# Designing a small binder for a Bacteroidota thioredoxin domain-containing protein

How does a helical binder grip a surface made mostly of loops? Loops expose backbone groups that can hydrogen-bond to water as readily as to a partner, and here those groups lie among both nonpolar and charged side chains. Such is the problem posed by this site on a thioredoxin domain-containing protein from Bacteroidota, whose sequence below may represent a single domain.

Target sequence: MQTEATTPSVNFSEQTTWILGYFTRQQLERPPHSEWFLKGYNAYMFGSDAVNKLTDVSKEDITIKIVMGTWCPDSRREVPRFMRILDVWNFPVDKITLIGVDNAKLSPVGEYEKLDIQRVPTFILYKNNIESGRIIENPVTSLEQDMVNILNQE

The starting design is a 94-residue minibinder: SREEEIREVKREILRYSEEALEAYERGERERAERLKRRLEELGERLEELQGDEYDLVAQLLAWFVLFLEEVLSGNPEGIDSLRSTIRIMRHYVQ

Co-folded model of the target and the binder:
């Protein structure tokens, strides 16, 4: 491995960087998490066809839970991308719930076991308070197309 | 040493959290309220010693106190969260 002349970046495997429980997007927009969050958010090239299909979906009865661990590279990759899609879709911020877990995928939030979280990140999409589907760890197609597929189910 | 003080405060946090849950389960409301206040003081002490926003025991304590307030206000749905928070806290207190 190459040796750098500058101070090493933050090691997100260290427990002193983890967020547990409900949290806010603003916590990801300041150090140390802004390093990965803003980078991934700004770099994501979403598919415009899928996002256009999302604009045809009524947002009124949709809520979304995002379960992630800041220690998890997959979470650090997908969560900024997912938030970029939600912003382009103009999804209401008060209908988004962010949940942080430890490396055993446990969280101190109420009724957490009912969410049945086995892997992170997990994006759970609800329509009329009923789970319509979830994206686990990484999308099958793209985040935005998986969201279209989930939200257009009967 | 400072590290030893931090470890001892964290042990006290876990112990008083367990006692607060026990007090609530026995219907000992006044005792549970006193233990909540002691936990809040320990949280302040931990912040003075360490001052780390992301310390896991500090985060778990903040959640425990919130859930304890909820159950003491008559919202018993928080009881499972209290238990769960203690279980997680045990992983990080040595």
């Amino acid at each position: 491995m190459q040796t750098e002349a500058t101070t090493p970046s933050v090691n997100f495997s260290e427990q002193t960087t983890w967020i547990l429980g409900y949290f806010t997007r603003q916590q990801l927009e300041r150090p140390p998490h802004s390093e990965w969050f803003l980078k991934g958010y700004n770099a994501y090239m979403f598919g415009s066809d899928a996002v256009n299909k999302l604009t045809d979906v009524s947002k009124e009865d949709i809520t979304i839970k995002i379960v992630m661990g800041t220690w998890c590279p997959d979470s650090r990759r997908e969560v900024p991308r997912f938030m970029r899609i939600l912003d382009v879709w103009n999804f209401p911020v008060d209908k988004i719930t962010l949940i942080g877990v430890d490396n055993a995928k446990l969280s101190p939030v109420g009724e957490y076991e009912k969410l049945d979280i086995q892997r992170v990140p997990t994006f759970i999409l609800y329509k009329n308070n009923i789970e319509s589907g979830r994206i686990i760890e990484n999308p099958v197609t793209s985040l935005e197309q998986d969201m279209v597929n989930i939200l257009n189910q009967e | 040493s400072r590290e030893e003080e931090i470890r001892e405060v964290k042990r006290e946090i876990l112990r008083y959290s367990e006692e607060a849950l026990e007090a609530y389960e026995r219907g000992e409301r006044e005792r549970a309220e006193r233990l909540k206040r002691r936990l809040e003081e320990l949280g302040e002490r931990l912040e003075e010693l360490q001052g780390d926003e992301y310390d896991l025991v500090a985060q778990l304590l903040a959640w425990f106190v919130l859930f304890l307030e909820e159950v003491l206000s008559g919202n018993p749905e928080g009881i499972d969260s209290l238990r769960s928070t203690i279980r997680i806290m045990r992983h990080y207190v040595q």

All structures here are computed, and every effect comes from comparing how a structure prediction model rates the interfaces, with nothing measured.

The binder meets the target through its third and fourth helices and the loop preceding the third. They face mainly two stretches of the target, Gln15 to Tyr22 and Asp102 to Glu113. Every edit is in the binder, and each mutant is compared with the parent sequence, meaning the best design up to that point.

## The edges of the interface

What happens with S84N+R87K? On the binder's fourth helix, Ser84 only grazes the target's Ser107 and Glu113, while Arg87 forms a salt bridge with Glu113. The mutant is favored by the calculation and becomes the parent sequence. Lys87 keeps the salt bridge, and Asn84 hydrogen-bonds to the backbone of Ser107. The longer reach of asparagine may help, although the two edits cannot be judged separately.

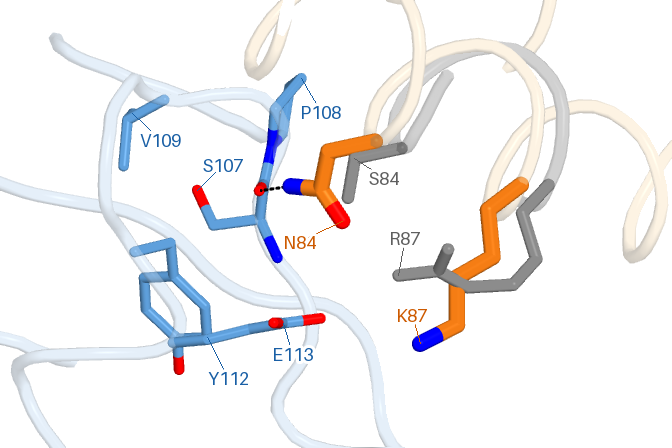
The S84N+R87K edits near the target's Ser107, Pro108 and Glu113, with old side chains in gray, new ones in orange and target residues in blue. In every panel, a dashed line is a polar contact in that particular model; the text follows the consensus of the predictions, so the two can differ.

How does Y54N fare? The binder's Tyr54 sits in a loop and lies against the target's Thr16, Thr17, Ile19, Pro32 and His33. This mutant scores above the parent sequence, so the edit is carried forward. Asn54 merely brushes Gln15 and Thr16, and the salt bridge from the binder's Glu53 to the target's Arg30 disappears. On the fourth helix, Asp80 gains a hydrogen bond to the target's Glu111 backbone, and Asn84 trades its Ser107 bond for packing on Pro108. Perhaps removing the bulky ring lets the binder settle differently.

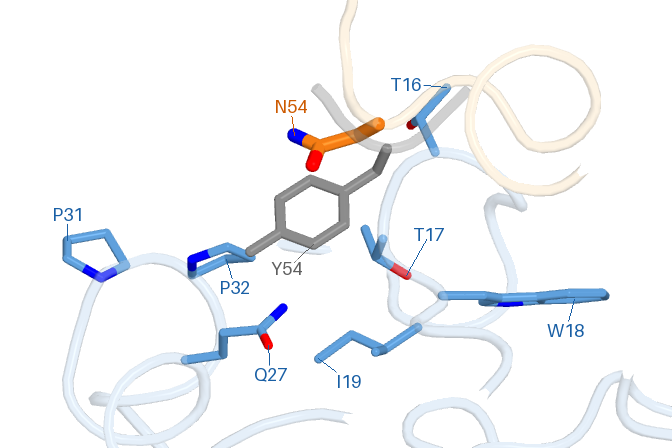
The Y54N edit, with target residues including Thr16, Thr17, Ile19 and Pro32.

## Around the target's Leu20 and Pro108

What does L60K do? Leu60, on the binder's third helix, rests on the target's Leu20 and Pro108, linking the two stretches. The mutant is expected to be a much weaker binder. The model cannot place it reliably on the target, so there are no new contacts to read. A likely reason is the cost of taking lysine's charge out of water and setting it between nonpolar side chains.

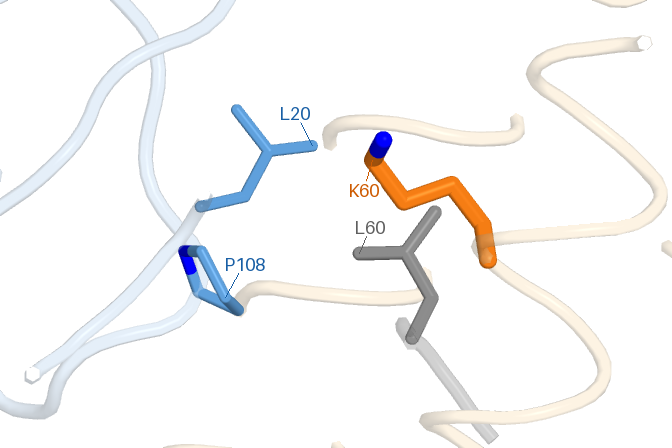
The L60K edit beside the target's Leu20 and Pro108.

What about F67L+S81I? In the parent sequence, the binder's Phe67 lightly touches the target's Pro108, and Ser81 hydrogen-bonds to the backbone of Gly110. The pair scores far below the parent sequence and yields no dependable pose. Isoleucine cannot make serine's side-chain bond and may crowd the target loop, but losing the phenylalanine ring could also be responsible.

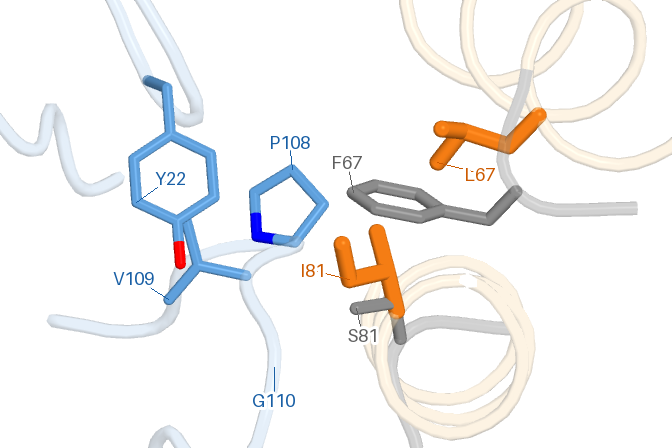
The F67L+S81I edits with the target's Tyr22, Pro108, Val109 and Gly110.

## The patch by the target's Trp18 and Asp102

How does the interface respond to L56N+Y92F? The binder's Leu56, on the third helix, contacts the target's Gln15, Trp18 and Leu20. Tyr92, near the end of the fourth, lies against Gln15, Trp18 and Asp102 and hydrogen-bonds to Asp102. The calculation strongly disfavors this mutant, and its position on the target is uncertain. One edit puts a polar amide on a largely nonpolar patch and the other removes a hydrogen-bonding hydroxyl, so either could explain the result.

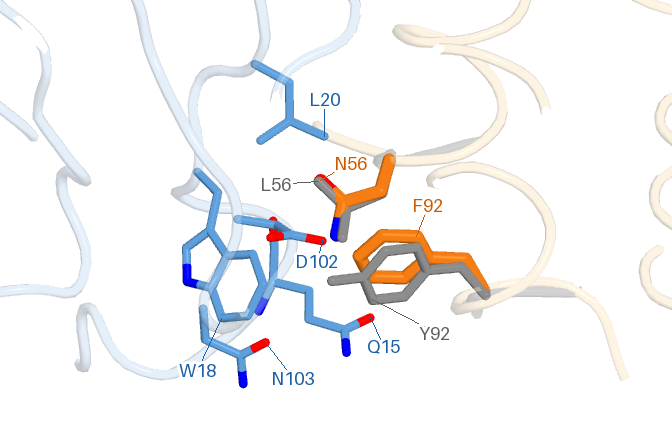
The L56N+Y92F variant laid onto the earlier design's pose, near the target's Gln15, Trp18, Leu20 and Asp102.

What is the effect of I88M? Ile88, on the binder's fourth helix, covers the target's Leu106, Ser107 and Pro108. The mutant scores about level with the parent sequence and is not kept. Met88 retains those contacts and extends to Leu20 and Asp102, while the binder's Asn84 loses its packing on Pro108 and a hydrogen bond to the Val109 backbone. The gains and losses may simply cancel.

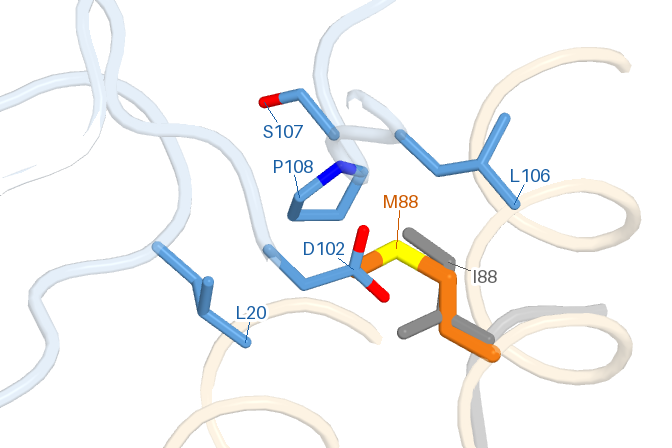
The I88M edit among the target's Leu20, Asp102, Leu106, Ser107 and Pro108.

What comes of N54Y+Y92I? The binder's Asn54 just skims the target's Gln15 and Thr16, whereas Tyr92 has its ring against Gln15 and Trp18 and its bond to Asp102. A far weaker binder is predicted, with no trustworthy placement. The first edit reverses an earlier gain, and the second removes both ring and hydroxyl. Both plausibly contribute, in unknown proportions.

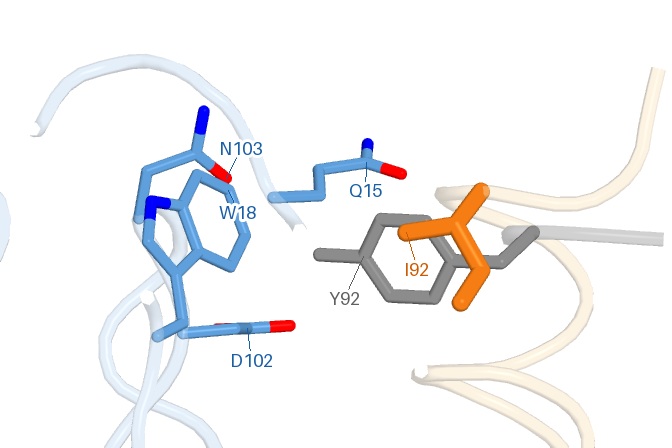
The Y92I edit with the target's Gln15, Trp18, Asp102 and Asn103.

Where does L56W+N84G lead? The binder's Leu56 nestles against the target's Gln15, Trp18 and Leu20, and Asn84 touches Pro108 while bonding to the Val109 backbone. This mutant falls far below the parent sequence, and the model finds no convincing way to dock it. Tryptophan may be too large for the space leucine fills. Glycine, meanwhile, gives up the side-chain contacts and tends to destabilize a helix.

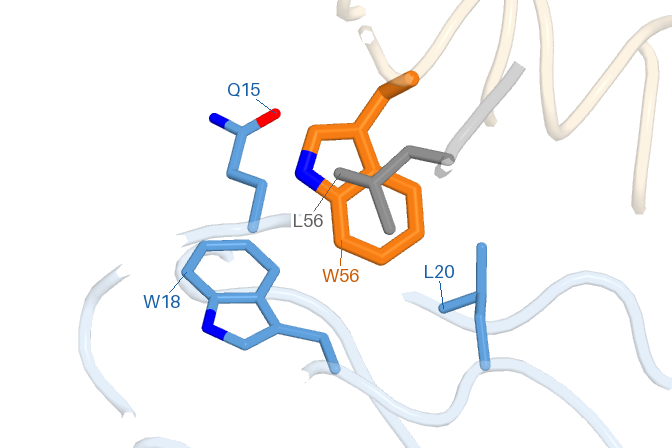
The L56W edit next to the target's Gln15, Trp18 and Leu20.

## Along the target's Leu106 to Glu113

What does N84I do alone? It replaces the binder amide that lies on the target's Pro108 and bonds to the Val109 backbone. The calculation shows no real preference, and the parent sequence stays. Ile84 makes only glancing contacts with Leu106 through Val109 and with Glu113, and the binder's Asp80 loses its bond to Glu111. The contacts do not explain the unchanged rating, but they suggest that these particular bonds are dispensable.

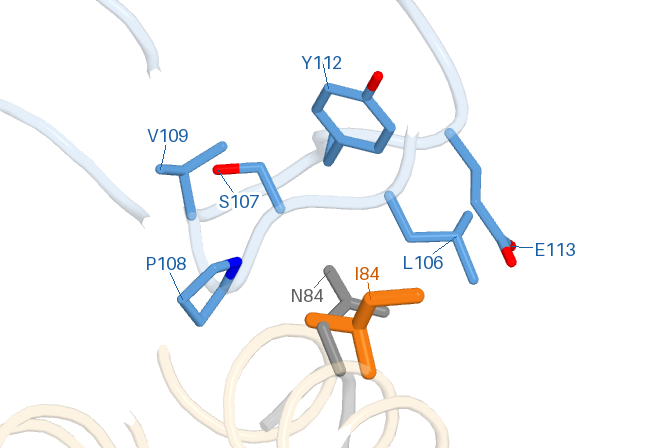
The N84I edit alongside the target's Leu106 to Val109, Tyr112 and Glu113.

How about L60Q+I88F? The binder's Leu60 spans the target's Leu20 and Pro108, and Ile88 meets Pro108 along with Leu106 and Ser107. The mutant is heavily disfavored by the calculation, which leaves its pose unresolved. Glutamine, like lysine before it, brings a polar group to a nonpolar spot. A rigid phenylalanine ring may also fit poorly where flexible methionine is tolerated.

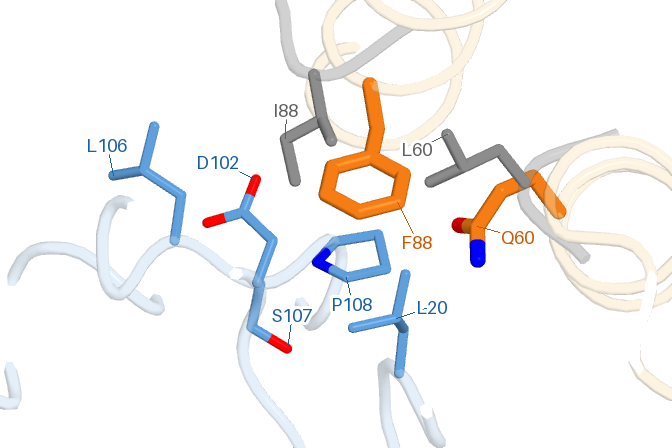
The L60Q+I88F edits with the target's Leu20, Asp102, Leu106, Ser107 and Pro108.

What follows from D80S+S81A? These neighbors on the binder's fourth helix both hydrogen-bond to target backbone, Asp80 at Glu111 and Ser81 at Gly110. The mutant is expected to be a stronger binder and takes over as the parent sequence. Ser80 keeps the bond and also packs against Glu111, while Ala81 rests on Val109. The binder's Asn84 leaves Pro108 and gains a hydrogen bond to Glu113. Removing a negative charge near two glutamates may help, as may alanine's small nonpolar methyl group, but neither edit is tested alone.

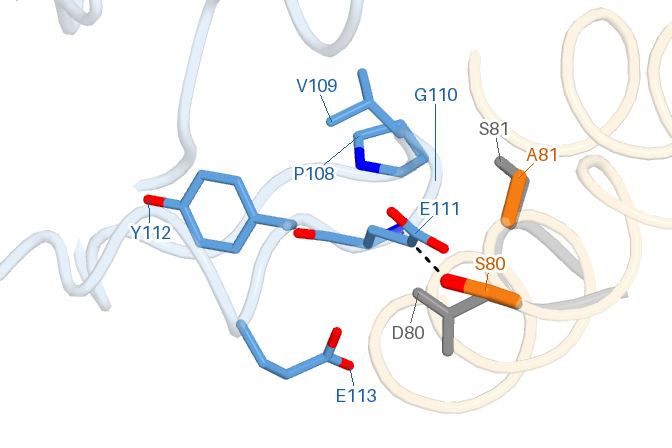
The D80S+S81A edits beside the target's Pro108 to Glu113.

## Across both stretches of the target

What happens with N54L+A81E? In the current parent sequence, the binder's Asn54 packs on the target's Thr16 and hydrogen-bonds to the backbones of Thr16 and Trp18, while Ala81 touches Val109. The mutant scores far lower. Leu54 makes only faint contact with Gln15 through Trp18. Glu81 lies against Val109 and Gly110, but the binder's Ser80 loses its hold on Glu111 and Leu60 slips off Pro108. The lost backbone bonds and the added charge near an acidic loop are both plausible causes.

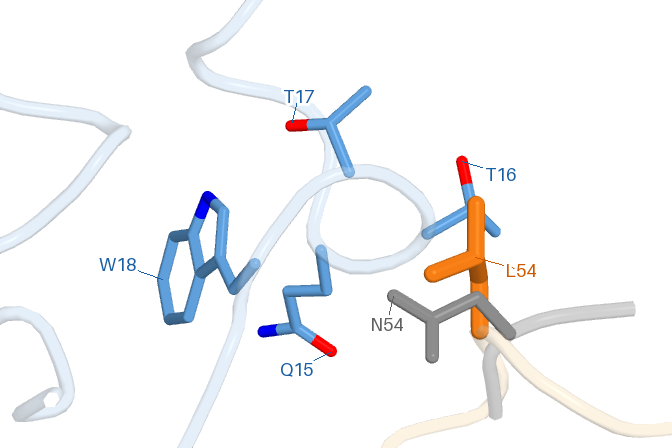
The N54L edit with the target's Gln15, Thr16, Thr17 and Trp18.

What if the edits are W63F+Y92F? Trp63, on the binder's third helix, contacts the target's Gly21, Tyr22 and Pro108 and hydrogen-bonds to the Leu20 backbone. Tyr92 bonds to Asp102 and packs there and on Gln15 and Trp18. Predicted binding is much weaker. Phe63 touches only Leu20 and Pro108, and Phe92 keeps tyrosine's packing, but neither can form the old hydrogen bond. This suggests that aromatic bulk is insufficient at one or both positions.

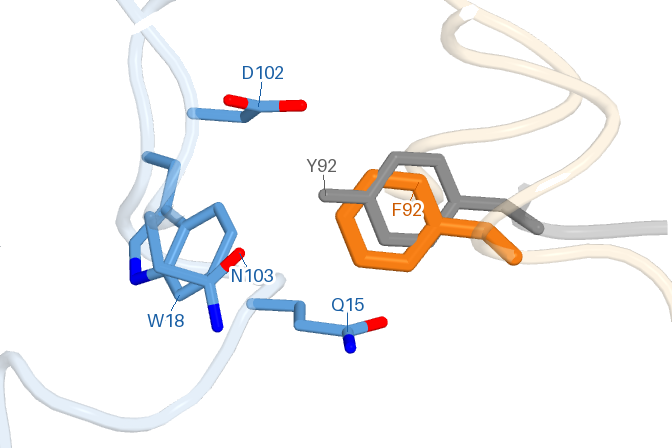
The Y92F edit near the target's Gln15, Trp18, Asp102 and Asn103.

How does L60M+N84Q compare? The binder's Leu60 sits on the target's Leu20 and Pro108, and Asn84 hydrogen-bonds to Glu113 and the Val109 backbone. The calculation disfavors the pair by a wide margin. Met60 keeps the same partners, Gln84 switches to the Ser107 backbone and Pro108, and the binder's Ser80 stops packing on Glu111. These shifts do not clearly account for so large a drop, especially since position 84 earlier tolerates isoleucine. Leucine's branched shape may matter at position 60.

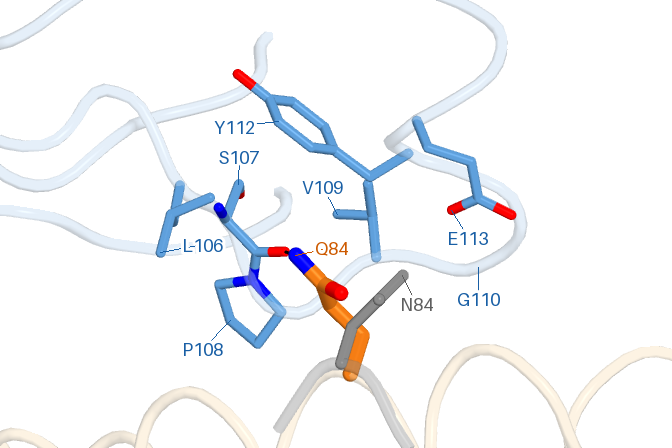
The N84Q edit beside the target's Leu106 to Gly110, Tyr112 and Glu113.

What is the result of F67M+Y92N? The binder's Phe67 grazes the target's Pro108 and Val109, while Tyr92 reaches Gln15, Trp18 and Asp102. The mutant scores below the parent sequence. Met67 finds no consistent partner, and Asn92 packs and hydrogen-bonds only with Gln15. The binder's Trp63 moves its bond from the Leu20 backbone to that of Pro108 and leaves Gly21, while Asn84 regains Pro108. Asparagine is probably too short to cover tyrosine's patch, though the edit at position 67 may share the blame.

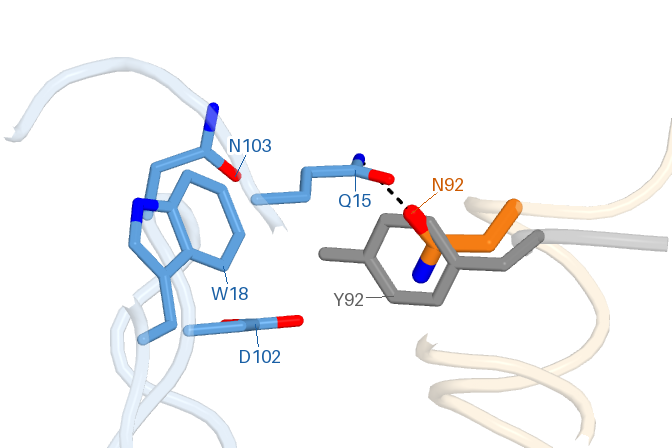
The Y92N edit with the target's Gln15, Trp18, Asp102 and Asn103.

## What the target asks of a binder

The best design carries Y54N+D80S+S81A+S84N+R87K. It scores far above the starting design, and its interface is predicted with confidence.

Final sequence: SREEEIREVKREILRYSEEALEAYERGERERAERLKRRLEELGERLEELQGDENDLVAQLLAWFVLFLEEVLSGNPEGISALRNTIKIMRHYVQ

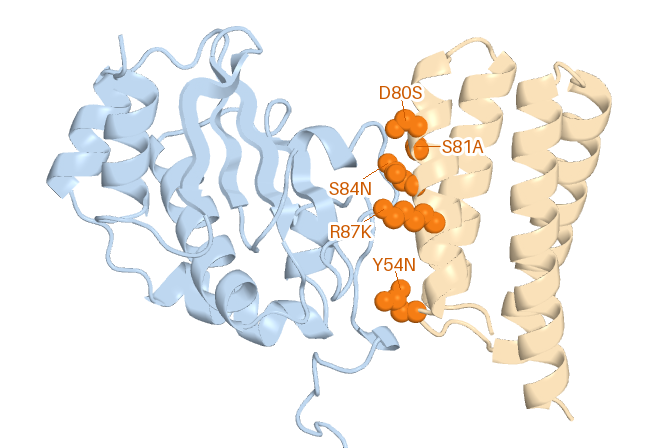
The whole final complex, with the target in pale blue, the binder in pale orange and the side chains that differ from the start as orange spheres.

The predictions favor a nonpolar center over the target's Leu20 and Pro108, supplied by the binder's Leu56, Leu60 and Ile88, with Thr85 alongside. Methionine is tolerated at position 88. Around this center, the binder's Gln59 and Trp63 hydrogen-bond to the target's backbone at Trp18 and Leu20, and Tyr92 combines ring packing with a bond to Asp102. Every mutant replacing Tyr92 scores lower, although each carries a second edit.

At the edges, the predictions favor small side chains: the binder's Asn54 by the target's Thr16, and Ser80 and Ala81 by Val109 to Glu111. Asn84 supplies further hydrogen bonds, though that position appears more forgiving.

The clearest thing to avoid is a charge like lysine's at binder position 60, and tyrosine at 54 is also disfavored. Paired edits give less certain warnings against polar or oversized residues in the center, bulk or negative charge at 81, and removing the hydrogen-bonding groups of Trp63 and Tyr92.